Scientist: The target is catechol 2,3-dioxygenase.

Target sequence: MPTDGTLPAETRLGRTALRVADLAATTDFYREVVGLTLLERSAERTTLGAGDTPLLVLERDETAVEPSRSAAGLFHTAFRVPSRGALGDALTRVRERGHLDGASNHGVSEALYLTDPEGNGVEIYRDFPRAEWPTSDDGRVRMWTEPLDIEGVSEAATGMDGVPDGTDLGHVHLEVTSLAAFRECYVDTLGFTEQTTLPDASFVAAGGYHHHVGANTWGQRSAPASGRGLAWFEVLLPDTRTLEAVENRVAASQYSATQTAASLSVTGPDDIEVRFRVTS

Starting minibinder: MKRRDEEVQKRVERFQERLKKIFEERVKEYGVDEEVEAYARELLNRFANMLENAEPENLTEYSLEQFLDQFKGGLDYILKNGPEDIEELFLF

Backbone model:
């Protein structure tokens, strides 16, 4: 029996990879302000994460140019912490060591927004319990934006210096040239399911999550991604059967792909690369 | 701005009228001063303007209902608390 073409509930994000000009400065930011743990470092690459789990790869490329203002790419890499206390600890770090750009309550989550030294957006957030998420009449998850209860988050802080184990990559948010093209790729081909959809933003997920990938046209981007910034992001699949199903859908599509024994790399709209890997 | 067929444009106009009605009813219900009302009107104008820039494919009944819900939430926030930074209502 063929699959229904949707990604399974166990689907998660793995890593985000950024091309950066200043590897040392960006590494320091993700260690000291975001609170990630350094897992691997070389002259060309840094891997950071939480516990033993890799979440972020920084790839040095001193020749990469700053993207034009019209270029699609990364809006946010979003790190999910497991508690309001961890979010409060993140707020403390950001206030002491960085700069808070904004803070929001989305109904499903509480989020902090900041910018890395090379202009890449960063979100640090925690989810409300899934049973409490607002839903529409048809059961789909609803999201909105209102200001964060900053005092409540601050009061929840526990005094931990870094993010705890259990922190993961919750979602990636993109700036795209066309939401229709985004949906054709991510929903119709890759197998994500739409959740909240707005005239200027689309949020898609697997397994009923509020979103694993977001996309907006707020900046009216008109050119594909290039230069510094998002190199790729990773989607983790539960088994090789699921990977094969994605491979088959992509092979029947307009999107180019490269395949290894354990992974698939797809170039989608705006030249944004999505990598699929099977978890062990 | 993307061009729209007649049916999509009628839908947008209907939802813009719904935005205006919600604004008028809630402002009257809360009974706020001119300063708070001016911030609430800025939110209304921003939401109305977002519809002008959207791709026609994104102006479905479903997406517009979600958009209206987002407006209601932001409007109620301003009317209850007074705005300190309206820009935070547009972060995701």
């Amino acid at each position: 029996m063929p699959t229904d073409g949707t990604l399974p509930a166990e689907t998660r994000l793995g890593r985000t990879a950024l091309r950066v000009a200043d590897l040392a400065a960006t590494t320091d930011f993700y260690r000291e302000v975001v609170g990630l743990t350094l897992l691997e470092r070389s002259a060309e690459r840094t891997t950071l994460g939480a516990g033993d789990t890799p979440l972020l790869v920084l790839e040095r490329d001193e020749t990469a140019v700053e993207p034009s203002r019209s270029a699609a790419g990364l809006f946010h890499t979003a790190f999910r912490v497991p508690s309001r206390g961890a979010l409060g600890d993140a707020l403390t770090r950001v206030r002491e060591r960085g700069h808070l750009d904004g803070a929001s309550n989305h109904g499903v989550s509480e989020a902090l927004y900041l910018t890395d030294p090379e202009g890449n957006g960063v979100e640090i957030y925690r989810d409300f319990p899934r049973a409490e998420w607002p839903t529409s009449d048809d059961g789909r998850v609803r999201m909105w934006t209102e200001p964060l209860d900053i005092e409540g988050v601050s009061e929840a802080a526990t005094g931990m210096d870094g993010v705890p184990d259990g922190t993961d990559l919750g979602h990636v948010h993109l700036e795209v040239t066309s939401l229709a093209a985004f949906r054709e790729c991510y929903v119709d081909t890759l197998g994500f399911t739409e959740q909240t959809t707005l005239p200027d933003a689309s949020f898609v997920a697997a397994g009923g999550y509020h979103h694993h990938v977001g996309a907006n046209t707020w900046g009216q981007r008109s050119a594909p991604a290039s230069g510094r910034g998002l190199a790729w992001f990773e989607v983790l699949l539960p088994d090789t059967r699921t990977l094969e199903a994605v491979e088959n859908r992509v092979a029947a599509s307009q999107y180019s792909a490269t395949q290894t024994a354990a992974s698939l790399s797809v170039t989608g709209p705006d030249d944004i690369e999505v990598r699929f890997r099977v978890t062990s | 701005m993307k061009r729209r067929d007649e049916e999509v444009q009628k839908r947008v106009e209907r939802f813009q009228e719904r935005l205006k009605k919600i604004f008028e009813e809630r402002v009257k219900e809360y009974g706020v001063d001119e300063e708070v009302e001016a911030y609430a009107r800025e939110l209304l104008n921003r939401f109305a303007n977002m519809l002008e820039n959207a791709e026609p494919e994104n102006l479905t009944e479903y997406s517009l209902e979600q958009f209206l819900d987002q407006f209601k939430g932001g409007l109620d926030y301003i009317l209850k608390n007074g705005p300190e930074d309206i820009e935070e209502l547009f972060l995701f």

All structures and binding effects here come from computation, not measurement.

Is the binder's F92→I variant expected to keep, gain or lose binding?

Colleague: It is likely to gain, and becomes the running best. Isoleucine gives up the target's M143 and W144 but still touches H106, F203 and W218. Its backbone keeps hydrogen bonds to target H76 and Y113 and adds one to H173, so the smaller side chain may seat the tail better.

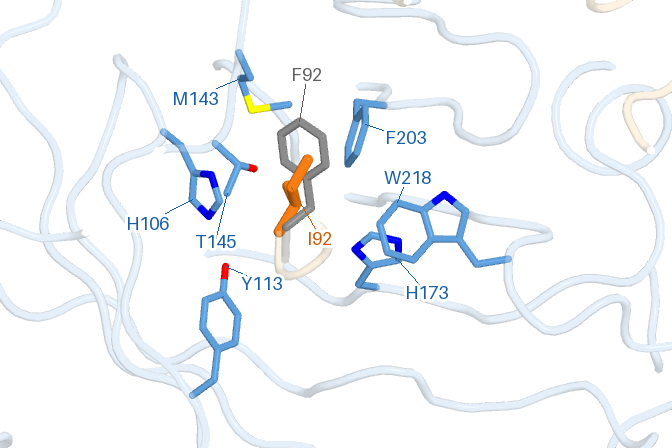
F92→I, with the old side chain gray, the new one orange, and target residues including H106, H173 and W218 blue. The close-ups each come from a single predicted structure, whose polar contacts are dashed; the discussion ignores those that don't recur across predictions.

Scientist: Does S63→I, in helix 3, gain or lose affinity relative to the running best?

Colleague: It is predicted to lose affinity. Both side chains touch target T197, L198 and P199, but the salt bridge from binder D69 to target R142 disappears. The added bulk may shift the helix.

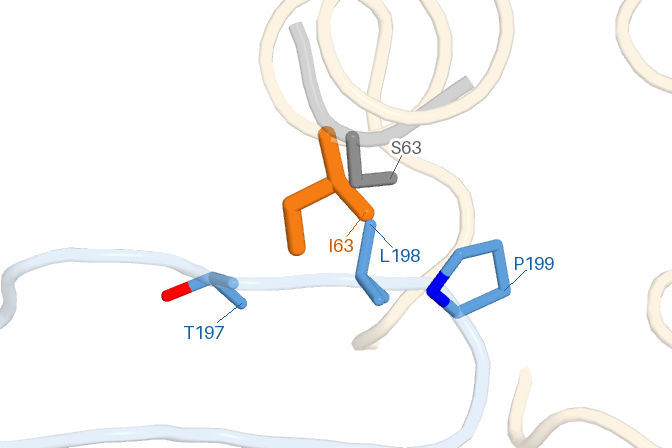
S63→I beside target T197, L198 and P199.

Scientist: Should I worry that L91→K might wreck binding?

Colleague: Binding is predicted to worsen. Lysine stays against target Y113 but leaves G102, and the binder's I92 loses its backbone bonds to target H76 and H173. A charge here may unsettle the tail.

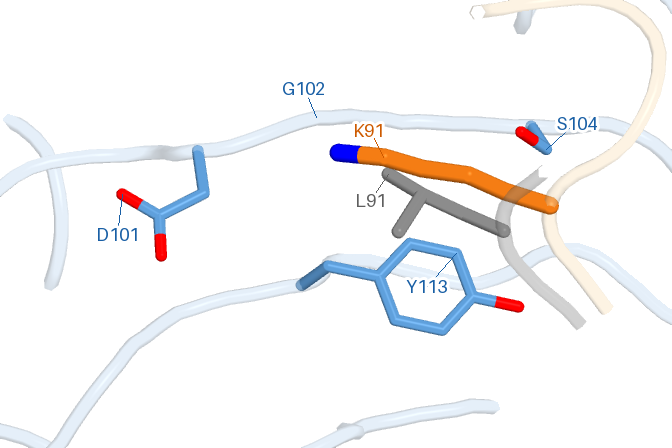
L91→K near target G102 and Y113.

Scientist: After Q66→N in helix 3, how well does the binder bind?

Colleague: Probably about as well as before, so Q66 stays. Glutamine only grazes the target, whereas asparagine hydrogen-bonds to its T197 backbone. Binder Q70 loses contact with target M143 and L198, perhaps cancelling the benefit.

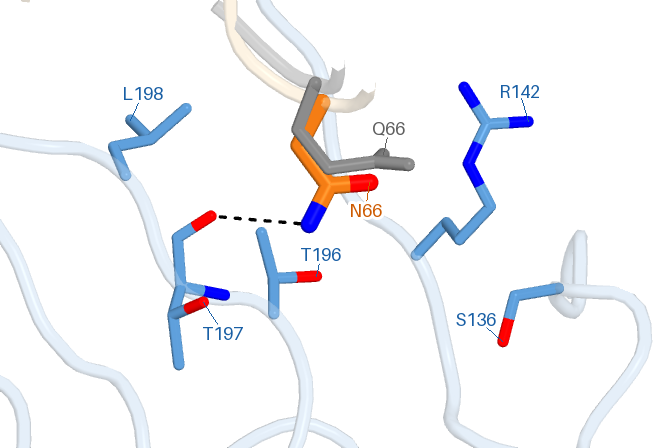
Q66→N near target T197 and L198.

Scientist: Is I92→R expected to keep, gain or lose binding?

Colleague: It is likely to lose a great deal. The binder can no longer be placed reliably, so there are no new contacts to read. A long, charged side chain presumably suits the target's aromatic F203 and W218 patch poorly.

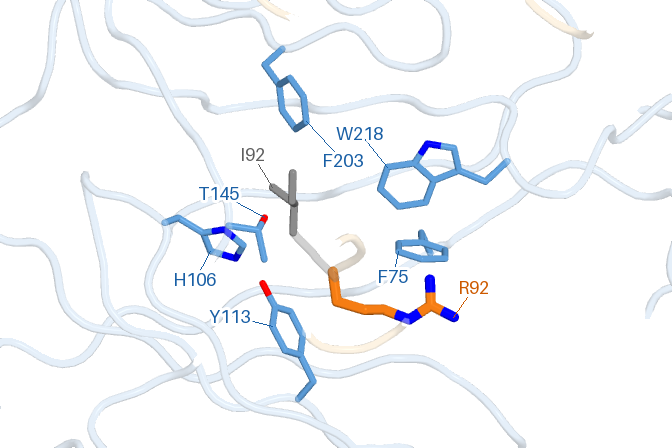
I92→R with target H106, F203 and W218.

Scientist: Do M50→Y and Y62→F together raise or lower affinity?

Colleague: Predicted affinity falls sharply. In helix 2, Y50 rests on target W218, which methionine only brushed. In helix 3, F62 still touches target R140 but, lacking a hydroxyl, loses the hydrogen bond to S136. That may matter, though this round cannot separate the mutations.

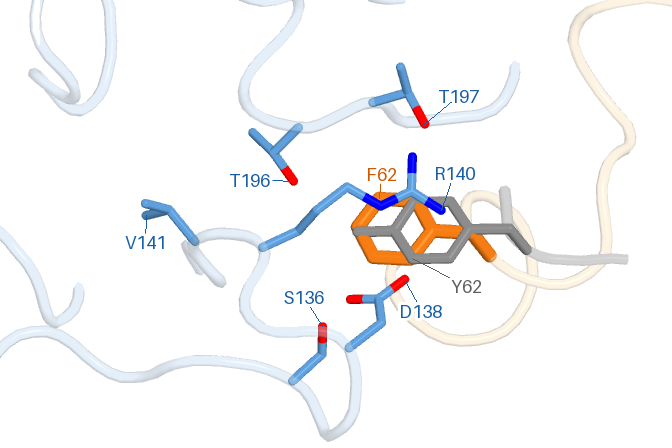
Y62→F near target S136, R140 and T197.

Scientist: I'm worried E88→M might hurt binding. Should I be?

Colleague: No, it is predicted to leave binding alone, and E88 stays. This helix 4 position trades contact with target G102 for a faint touch on A103 and S104, suggesting it contributes little.

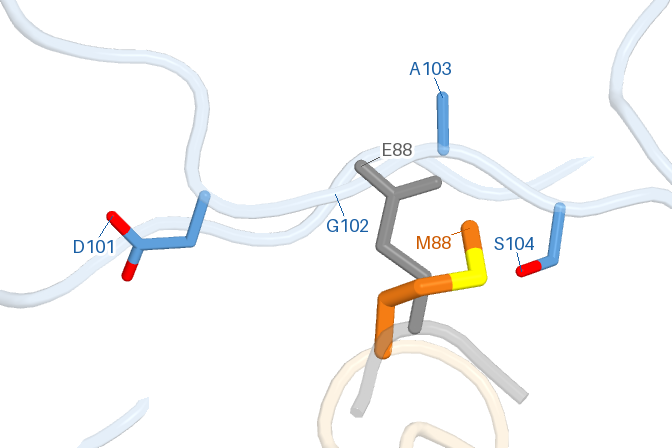
E88→M near target G102, A103 and S104.

Scientist: How well does it bind after M1→F and E55→M?

Colleague: Probably far less well, with no dependable bound structure. Binder M1 has no lasting target contact, while loop residue E55 hydrogen-bonds to target S178 and the L179 backbone. Methionine is a poor substitute for those bonds, but neither mutation is tested alone.

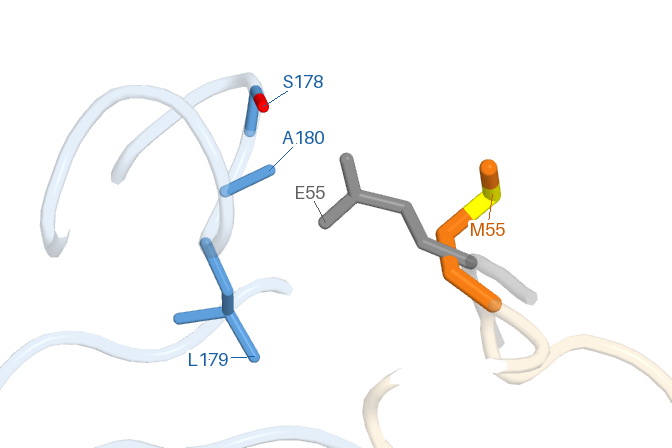
E55→M with target S178, L179 and A180.

Scientist: Should I expect I92→T to keep, gain or lose binding?

Colleague: It is likely to lose binding. Threonine still touches target H106 and W218, but loses F203 and the backbone bond to H173. It branches like isoleucine, yet may be too small and polar here.

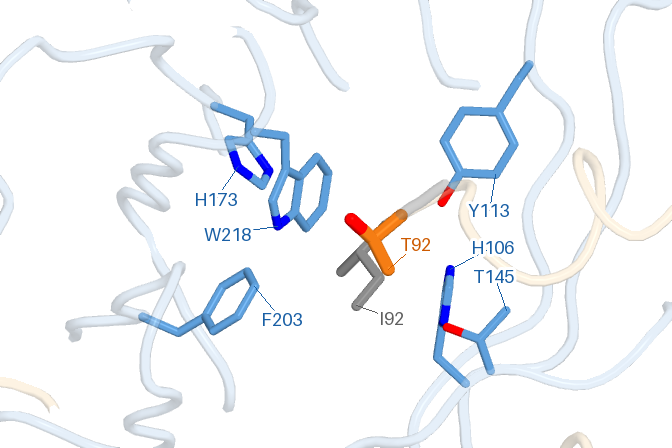
I92→T among target H106, H173, F203 and W218.

Scientist: Against the running best, does Y62→Q lose or gain affinity?

Colleague: It loses predicted affinity. Glutamine hydrogen-bonds to target R140, but gives up tyrosine's bond to S136 and its packing against R140 and T197. The ring's broad surface seems useful.

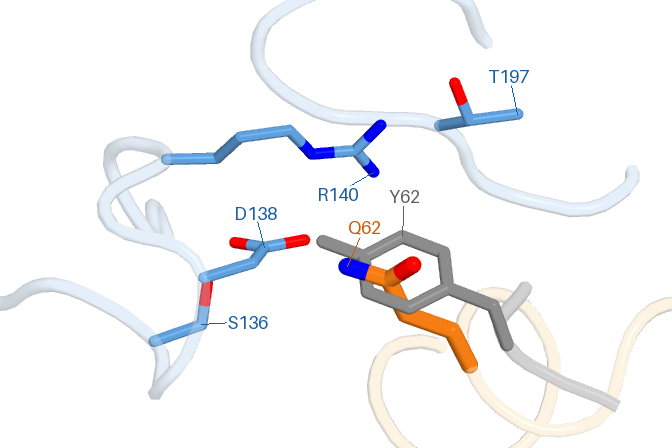
Y62→Q near target S136, R140 and T197.

Scientist: Should I worry about combining F67→I and I92→T?

Colleague: Yes, binding is predicted to worsen greatly, and the binder's placement becomes uncertain. The loss exceeds that of I92→T alone, suggesting that F67 in helix 3, which lies against target P199, matters too.

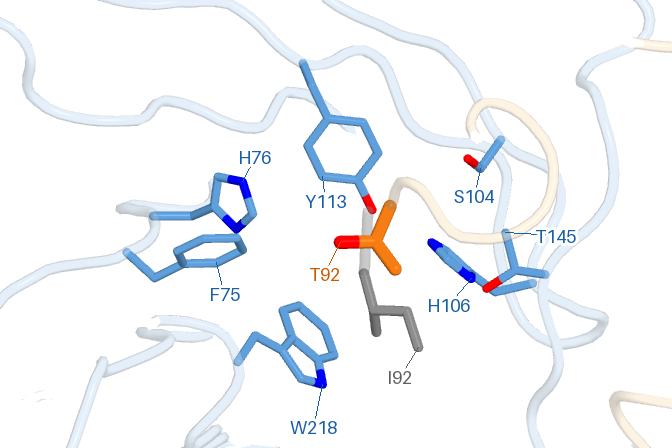
I92→T with target H106, Y113 and W218.

Scientist: After L91→Y, how well does it bind?

Colleague: Probably about the same, so L91 stays. Tyrosine preserves packing against target G102 and Y113 and adds a hydrogen bond to the D101 backbone. Binder I92 loses its bond to target H173, possibly offsetting that.

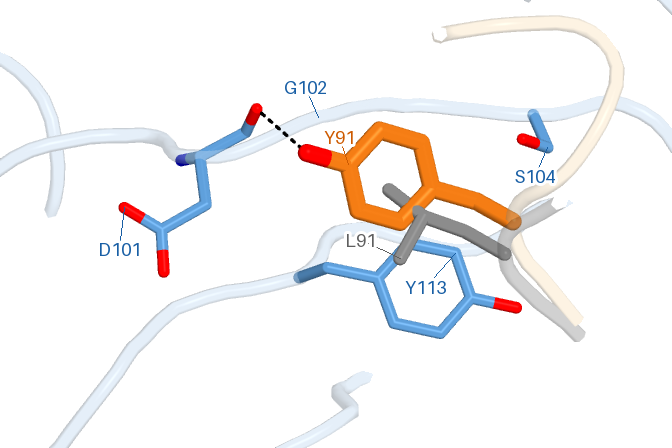
L91→Y beside target D101, G102 and Y113.

Scientist: Is E57→N with S63→L expected to keep, gain or lose binding?

Colleague: A large loss is likely, and no trustworthy complex emerges. Binder E57, in a loop, only skims target R183, whereas S63 sits against target T197, L198 and P199. Crowding would fit the S63→I result, though either mutation could contribute.

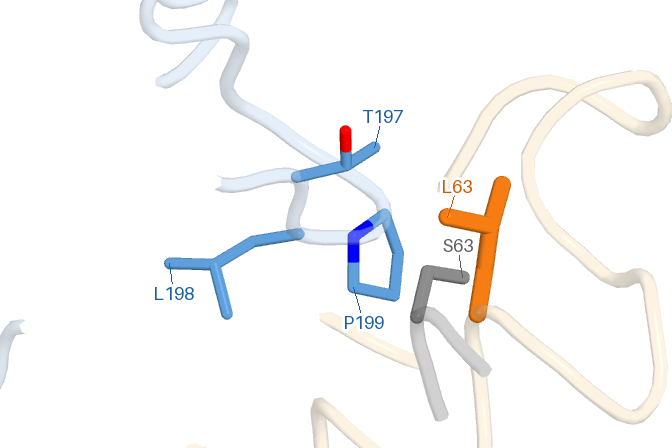
S63→L with target T197, L198 and P199.

Scientist: Does G73→H lose or gain affinity relative to the running best?

Colleague: It is predicted to gain, and is carried forward alongside I92. Glycine makes no stable contact, while histidine reaches from helix 3 to target W144. Its ring may fill unused space, and replacing glycine may also steady the helix.

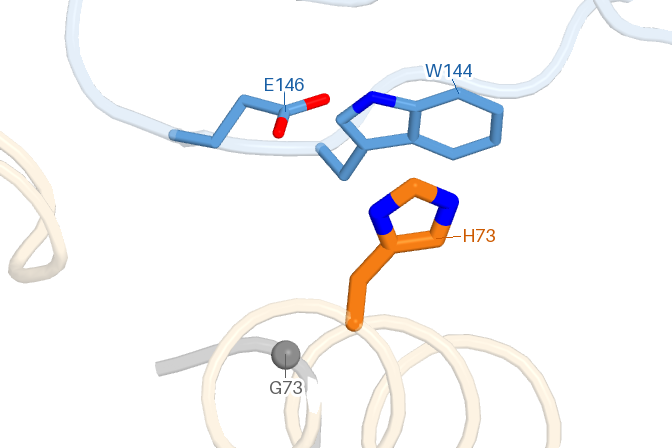
G73→H beside target W144 and E146.

Scientist: Should I worry that A54→F with E55→D might spoil binding?

Colleague: No, the pair is predicted to enhance it, and both join the running best. In this binder loop, F54 extends alanine's contact with target P199 to D200, while the shorter D55 lets go of target S178, L179 and A180. Binder Y62 also gains hydrogen bonds to target D138 and R140. The new contacts may outweigh those lost, but neither mutation can be credited alone.

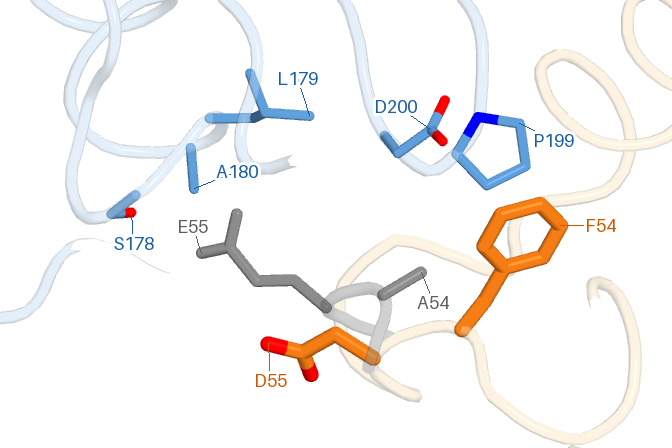
A54→F and E55→D near target S178, L179, P199 and D200.

Scientist: With E88→M on this new running best, how well does it bind?

Colleague: Probably about as well as before, so E88 remains. Both side chains now touch target P147, a contact that apparently needs no charge.

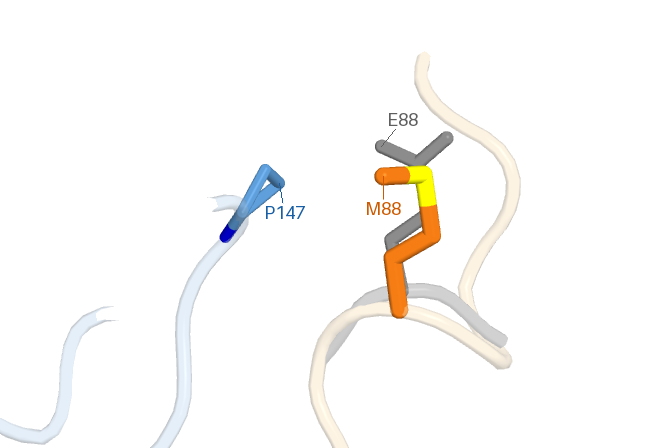
E88→M beside target P147.

Scientist: Is N81→T expected to keep, gain or lose binding?

Colleague: It is likely to keep it, and the running best is unchanged. Neither side chain at this helix 3 position holds a contact with the target.

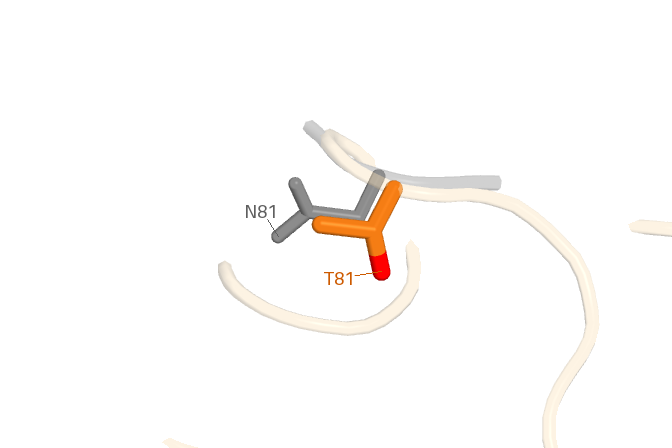
N81→T, with no target residue near enough to show.

Scientist: Which design comes out best, and what does this target want?

Colleague: The best carries A54→F, E55→D, G73→H and F92→I. It is predicted to bind far better than the start, with a confidently modelled interface.

Final sequence: MKRRDEEVQKRVERFQERLKKIFEERVKEYGVDEEVEAYARELLNRFANMLENFDPENLTEYSLEQFLDQFKHGLDYILKNGPEDIEELFLI

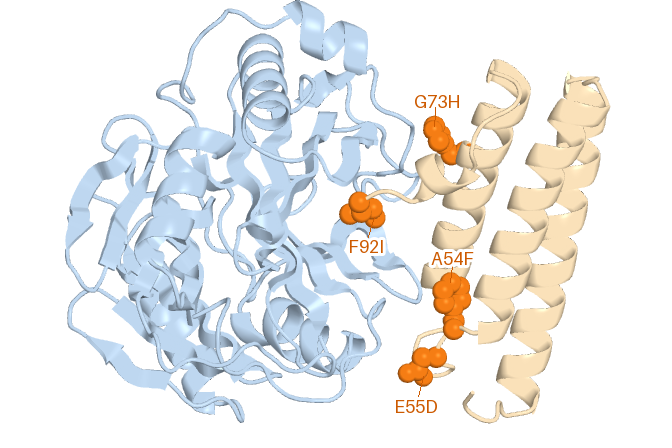
The final complex, with the target pale blue, the binder pale orange and the changed side chains as orange spheres.

Colleague: The predictions favor covering target P199 with the binder's nonpolar F54, L59 and F67, supported by N58 and a small serine at 63. Along helix 3, they favor tyrosine at 62, offering both ring and hydroxyl near target R140, and histidine at 73 against target W144. Binder D69 pairs with target R142, Q70 bonds to the target's M143 backbone, and binder Y77 and L89 cover target P147.

In the tail, they favor leucine or tyrosine at 91 and isoleucine at 92, although I92 retains only target W218 as a contact in the final model. Binder positions 66, 81 and 88 tolerate the mutations tried. The predictions argue against bulk at 63, glutamine at 62, positive charge at 91 or 92, and threonine at 92.